Engineer: The surface this antibody Fv covers is a largely helical face of a nucleotidyltransferase from Cyanobacteriota, along with an adjoining loop.

The target sequence is: MLRDIESLIDIERASARILRFSRDIEQTELVTNDEKLAAILYQITIIGEATKRLSMEFRQQHPEIPWRSLAGMRDIIVHEYDQVDLDIVWDVIKYEIPQLLRQIEPLLMDSNPNESH

The starting Fv is: VH: QVQLVESGGGVVRPGRSLRLSCAASGFTLSRYAMNWVRQAPGKGLEWVAYIGIRYDIQYYRDSVKGRFTISRDDSKNTLYLQMNSLRTEDTAVYYCARADYLRNSSGYSSLAMGVWGLGTTVTVSS VL: DIVMTQSPLSLSVTPGEPASISCRSSQSLGLIFFPGSVDWYLQKPGHSPQLLIYLNSTRFSGVPDRFSGSGSGTEYTLKISRVEAEDVGVYYCMQNQHFPFTFGQGTKLEIK

How do they meet?

Analyst: All structures and binding effects here are computed rather than measured. Numbering runs sequentially along each chain, without an antibody scheme. VH CDR-H2 lies against target Glu12 and Glu105, while CDR-H3 reaches the loop at target Glu64. VL covers the target helix from Tyr95 to Arg102 and extends toward target Pro66. Each trial is compared with the template, the best design so far.

Engineer: What happens with alanine in place of VH Arg54?

Analyst: Predicted binding is weaker, so the template stays. This CDR-H2 arginine rests against target Glu12 and forms a salt bridge with it. Alanine keeps only the backbone hydrogen bond to target Glu105, and the salt bridge between VH Lys65 and target Asp24 also disappears. Losing a positive charge beside acidic residues probably contributes.

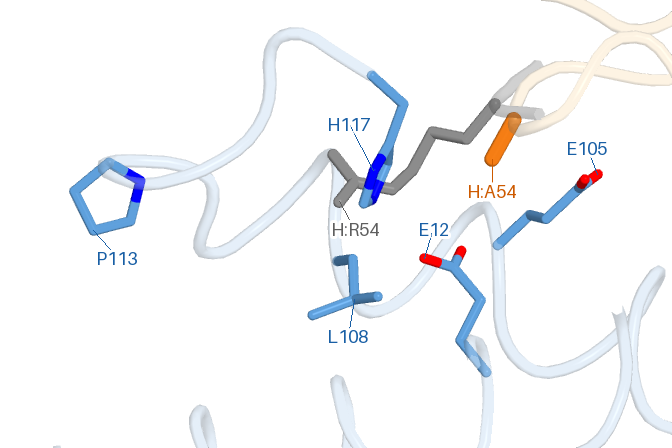
Alanine in place of VH Arg54 near target Glu12 and Glu105, with the old side chain gray, the new one orange and target residues blue. Each close-up shows one of several predicted models, with close polar atoms joined by dashes; the text follows the consensus of the predictions, so the two can differ.

Engineer: And arginine in place of VL His98?

Analyst: That variant is a better predicted binder and becomes the template. Either side chain at this CDR-L3 position lies against target Tyr95, so the local contacts don't explain the gain. Elsewhere, VH Tyr101 reaches target Leu107 and VH Tyr108 meets target Pro63, while VH Ile57 leaves target Leu101 and VH Lys65 loses its salt bridge.

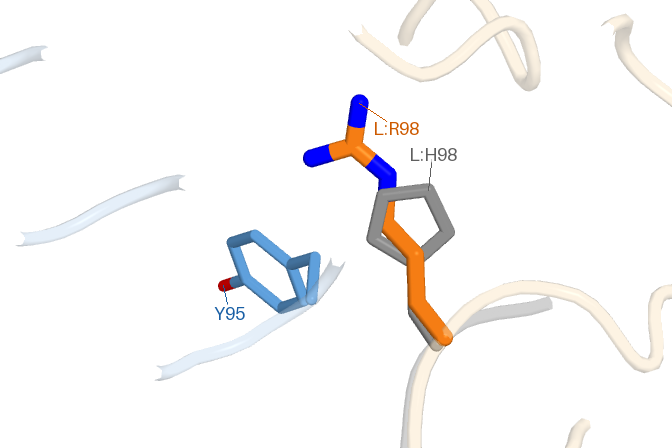
Arginine in place of VL His98, beside target Tyr95.

Engineer: What about alanine in place of VH Ser109, in CDR-H3?

Analyst: It outperforms the template in silico and is carried forward. Serine touches target Glu64 and hydrogen-bonds to target Gln103. Alanine keeps both partners, bonding to Gln103 through its backbone. VH Tyr101 now settles against both and hydrogen-bonds to Gln103, although VH Tyr108 loses its hold on the target loop. The hydroxyl seems dispensable, and removing it may let VH Tyr101 fit more closely.

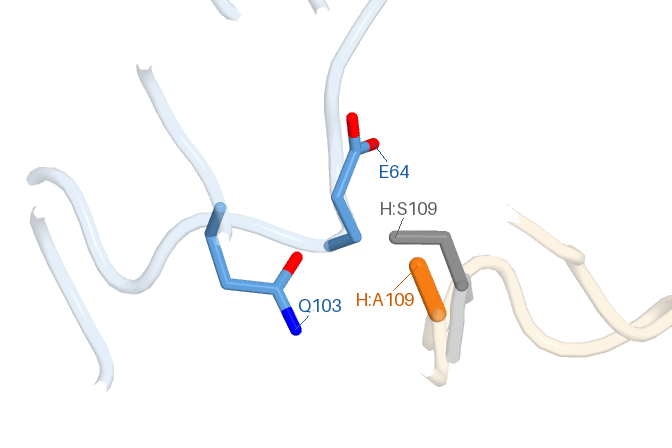
Alanine in place of VH Ser109, with target Glu64 and Gln103.

Engineer: In the same loop, how does isoleucine in place of VH Gly107 fare?

Analyst: Predicted binding is about the same, and glycine stays. Its backbone hydrogen bond to the backbone of target Glu64 gives way to glancing contact with target Pro63 and Glu64. Hydrogen bonds from VH Tyr101 and Ala109 to target Gln103 are lost too. New contacts, VH Arg103 against target Glu64 and VL Phe34 against target Gln103, may compensate.

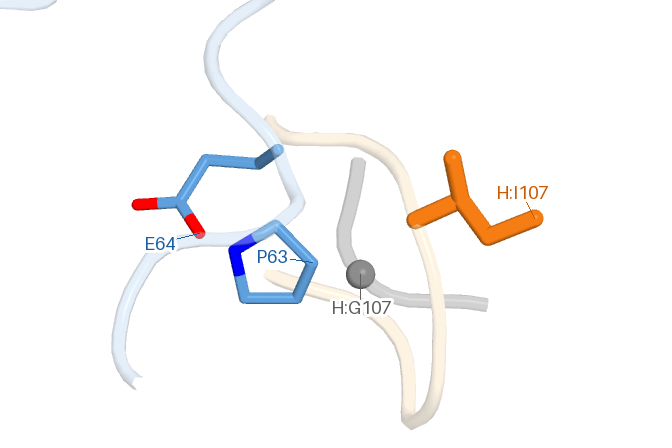
Isoleucine in place of VH Gly107, near target Pro63 and Glu64.

Engineer: What does phenylalanine in place of VH Ile53 do?

Analyst: It performs about equally in silico, leaving the template unchanged. Both residues contact target Glu105, Pro106 and Met109 from CDR-H2, with a backbone hydrogen bond to Glu105. The ring finds no new partner, which suggests isoleucine already covers the available surface.

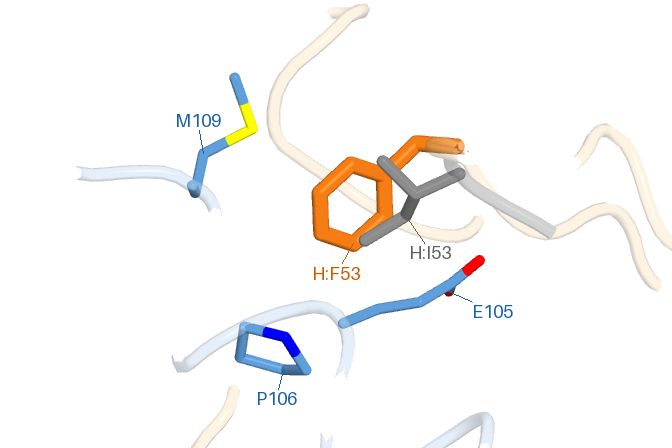
Phenylalanine in place of VH Ile53, with target Glu105, Pro106 and Met109.

Engineer: And isoleucine in place of VL Phe34, in CDR-L1?

Analyst: That design is less likely to bind, by the model, so phenylalanine stays. The ring sits against target Pro66, Gln99 and Leu100, whereas isoleucine misses Leu100. VH Tyr101 and Ala109 also lose hydrogen bonds to target Gln103. Hydrophobic character alone seems insufficient here, and the reach of an aromatic ring probably matters.

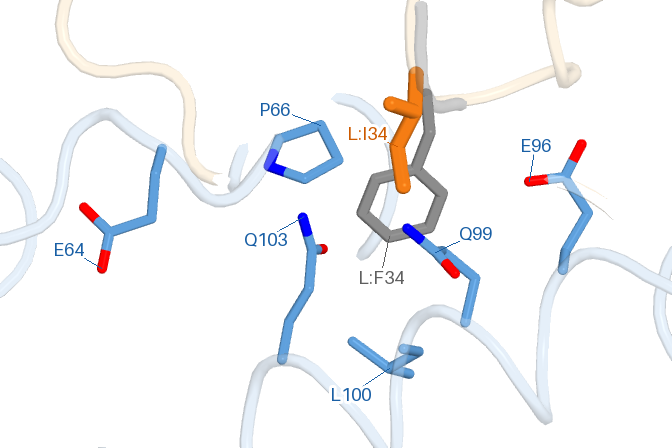
Isoleucine in place of VL Phe34, among target Pro66, Gln99, Leu100 and Gln103.

Engineer: How about tryptophan in place of VH Tyr59?

Analyst: It is a comparable predicted binder and isn't kept. The larger ring in CDR-H2 retains target Pro98 and adds target Leu19. VH Tyr50 gains a hydrogen bond to target Arg102, and VH Ile57 reaches target Ala16. The contacts don't explain why these additions bring no advantage.

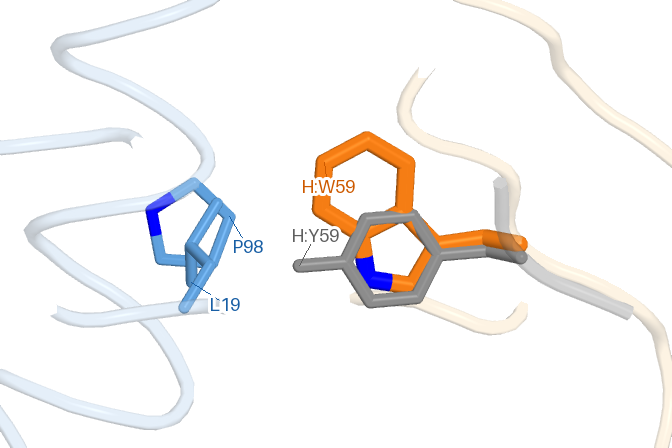
Tryptophan in place of VH Tyr59, beside target Leu19 and Pro98.

Engineer: What follows from glutamine in place of VL Asn96?

Analyst: Predicted binding holds level, so asparagine remains. This CDR-L3 position already hydrogen-bonds to target Arg102 through its backbone. Glutamine adds a side-chain bond to that arginine and a backbone bond to target Gln99. Polar groups give up water to make such bonds, which may cancel the benefit.

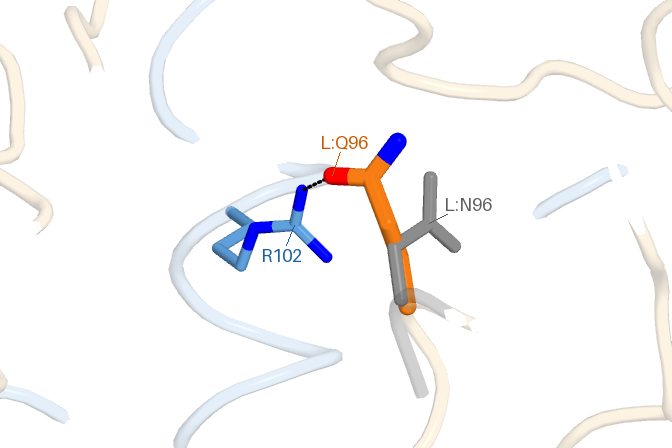
Glutamine in place of VL Asn96, next to target Arg102.

Engineer: What about phenylalanine in place of VH Gly52 together with valine in place of VH Tyr55?

Analyst: Predicted binding is stronger, and both CDR-H2 mutations enter the template. Glycine only grazes target Glu105, while phenylalanine lies across target Leu101, Arg102 and Glu105. Valine keeps tyrosine's contacts with target Glu12 and Ala16, trades target Arg13 for Leu101, and gains a backbone hydrogen bond to Glu105. VH Tyr50 also hydrogen-bonds to target Arg102. Redistributing the bulk plausibly fills space against the helix, but neither mutation can be credited alone.

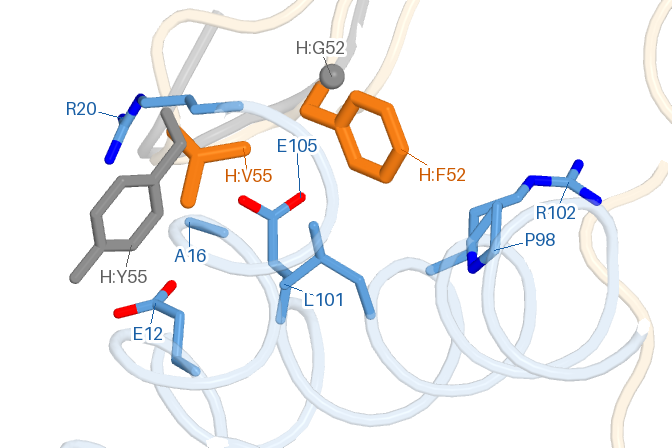
Phenylalanine in place of VH Gly52 and valine in place of VH Tyr55, with target Glu12, Ala16, Leu101, Arg102 and Glu105.

Engineer: And leucine in place of VL Ile32?

Analyst: The design is about as likely to bind, by the model, and isoleucine stays. Both isomers touch target Glu96 from CDR-L1 and hydrogen-bond to it through the backbone, an arrangement apparently indifferent to where the side chain branches.

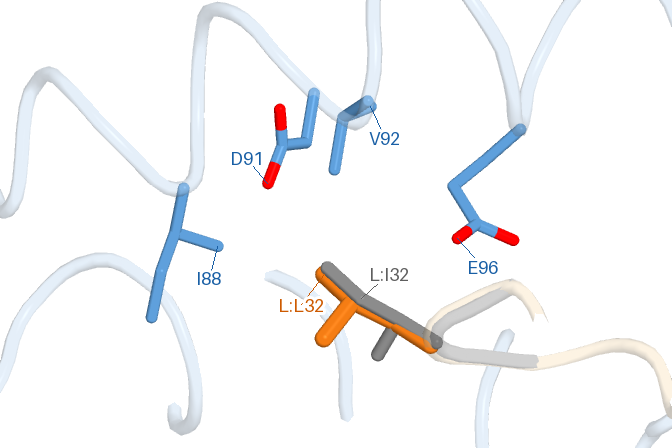
Leucine in place of VL Ile32, near target Val92 and Glu96.

Engineer: What comes of proline in place of VH Ile53, with aspartate in place of VL Asn56?

Analyst: The pair roughly matches the template in silico, and neither is adopted. Proline, which lacks an amide hydrogen, loses the backbone bond to target Glu105. It also leaves target Pro106 but still touches Glu105 and Met109. The VL position, in CDR-L2, has no lasting target contact either way. Why the losses cost so little is unclear from the contacts.

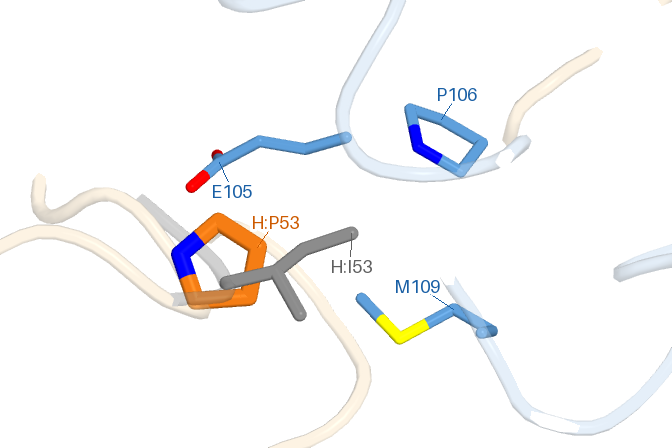
Proline in place of VH Ile53, with target Glu105, Pro106 and Met109.

Engineer: How does lysine in place of VH Val55 compare?

Analyst: Predicted binding is essentially unchanged, so valine is retained. Lysine gives up valine's contacts with target Glu12, Ala16, Leu101 and Glu105 and finds no stable partner. VH Arg54 shifts onto target Ala16 and Leu101 at the expense of other contacts, and VH Phe52 adds target Pro98, so the neighbors may cover the loss.

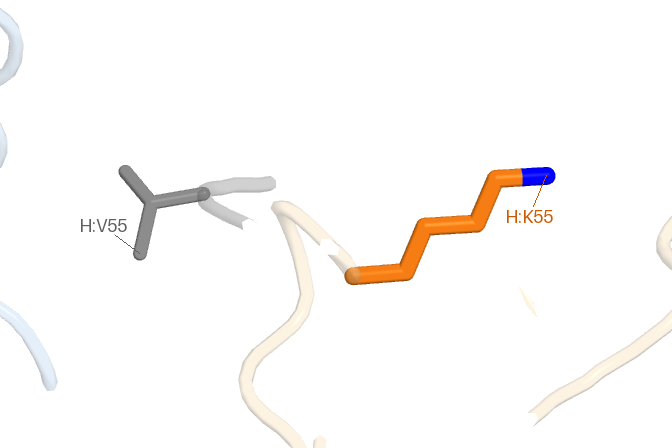
Lysine in place of VH Val55, with the old binder laid onto the new pose and no target residue close enough to draw.

Engineer: What about glutamate in place of VH Leu111, plus tryptophan in place of VL Phe34?

Analyst: This is a similar predicted binder, and the template stands. In CDR-H3, glutamate stays against target Arg102 and exchanges leucine's backbone hydrogen bond for a salt bridge, while VH Tyr50 loses its bond to that arginine. Tryptophan keeps target Pro66, Gln99 and Leu100 and adds Gln103. That fits a preference for an aromatic ring, though the mutations could mask each other.

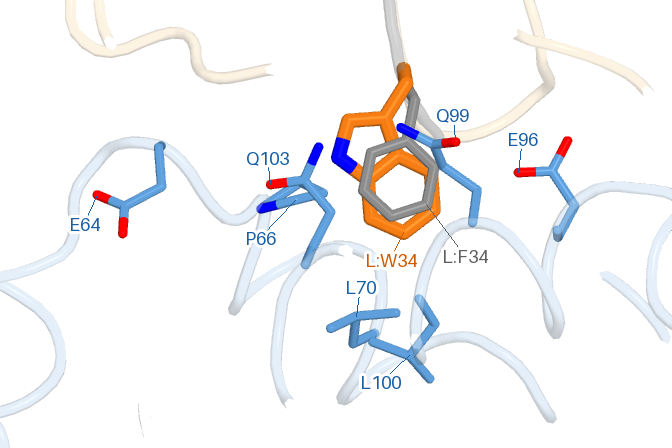
Tryptophan in place of VL Phe34, among target Pro66, Gln99, Leu100 and Gln103.

Engineer: And serine in place of VL Gln97?

Analyst: It makes no clear difference in silico, so glutamine stays. Both residues merely brush target Tyr95 and Gln99 from CDR-L3, so shortening the side chain probably sacrifices little. Elsewhere, VH Tyr108 regains the target loop and VH Leu111 loses its backbone bond to target Arg102.

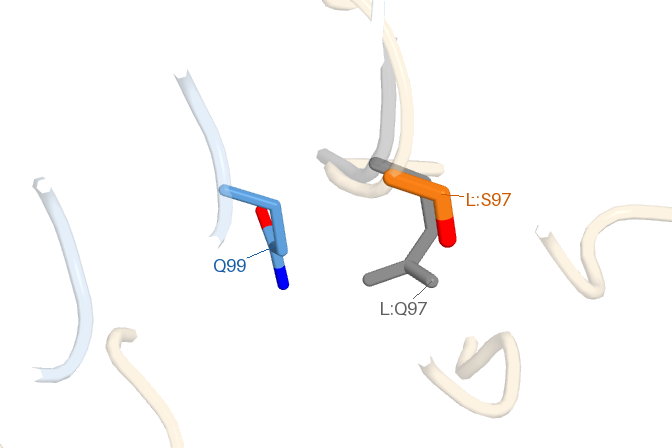
Serine in place of VL Gln97, near target Gln99.

Engineer: Which design comes out best overall?

Analyst: The template from the ninth trial, a far better predicted binder than the start, with a confidently modelled interface. It carries arginine in place of VL His98, alanine in place of VH Ser109, phenylalanine in place of VH Gly52 and valine in place of VH Tyr55.

Its sequence is: VH: QVQLVESGGGVVRPGRSLRLSCAASGFTLSRYAMNWVRQAPGKGLEWVAYIFIRVDIQYYRDSVKGRFTISRDDSKNTLYLQMNSLRTEDTAVYYCARADYLRNSSGYASLAMGVWGLGTTVTVSS VL: DIVMTQSPLSLSVTPGEPASISCRSSQSLGLIFFPGSVDWYLQKPGHSPQLLIYLNSTRFSGVPDRFSGSGSGTEYTLKISRVEAEDVGVYYCMQNQRFPFTFGQGTKLEIK

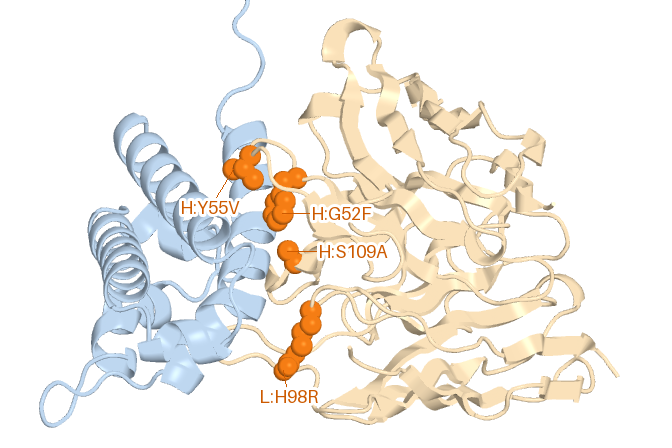
The whole final complex, with the target pale blue, the binder pale orange and side chains that differ from the start as orange spheres.

Engineer: So what does this target want from a binder?

Analyst: The predictions favor broad coverage of the target stretch from Tyr95 to Met109. VH Tyr50 and Phe52 and VL Phe99 and Phe101 gather aromatic rings around target Arg102. The CDR-H2 backbone hydrogen-bonds to target Glu105, and VH Tyr101 spans target Glu64 and Gln103.

Among the side chains compared, they favor arginine at VH 54 facing target Glu12, an aromatic at VL 34 reaching target Leu100, alanine at VH 109, arginine at VL 98, and phenylalanine at VH 52 paired with valine or lysine at VH 55. VH 53, VL 32 and VL 97 tolerate the alternatives tried, while extra bulk at VH 59 or extra hydrogen bonds at VL 96 bring no predicted gain. The changes they argue against are trimming away the charged side chain of VH Arg54 and replacing the ring of VL Phe34 with a shorter aliphatic group.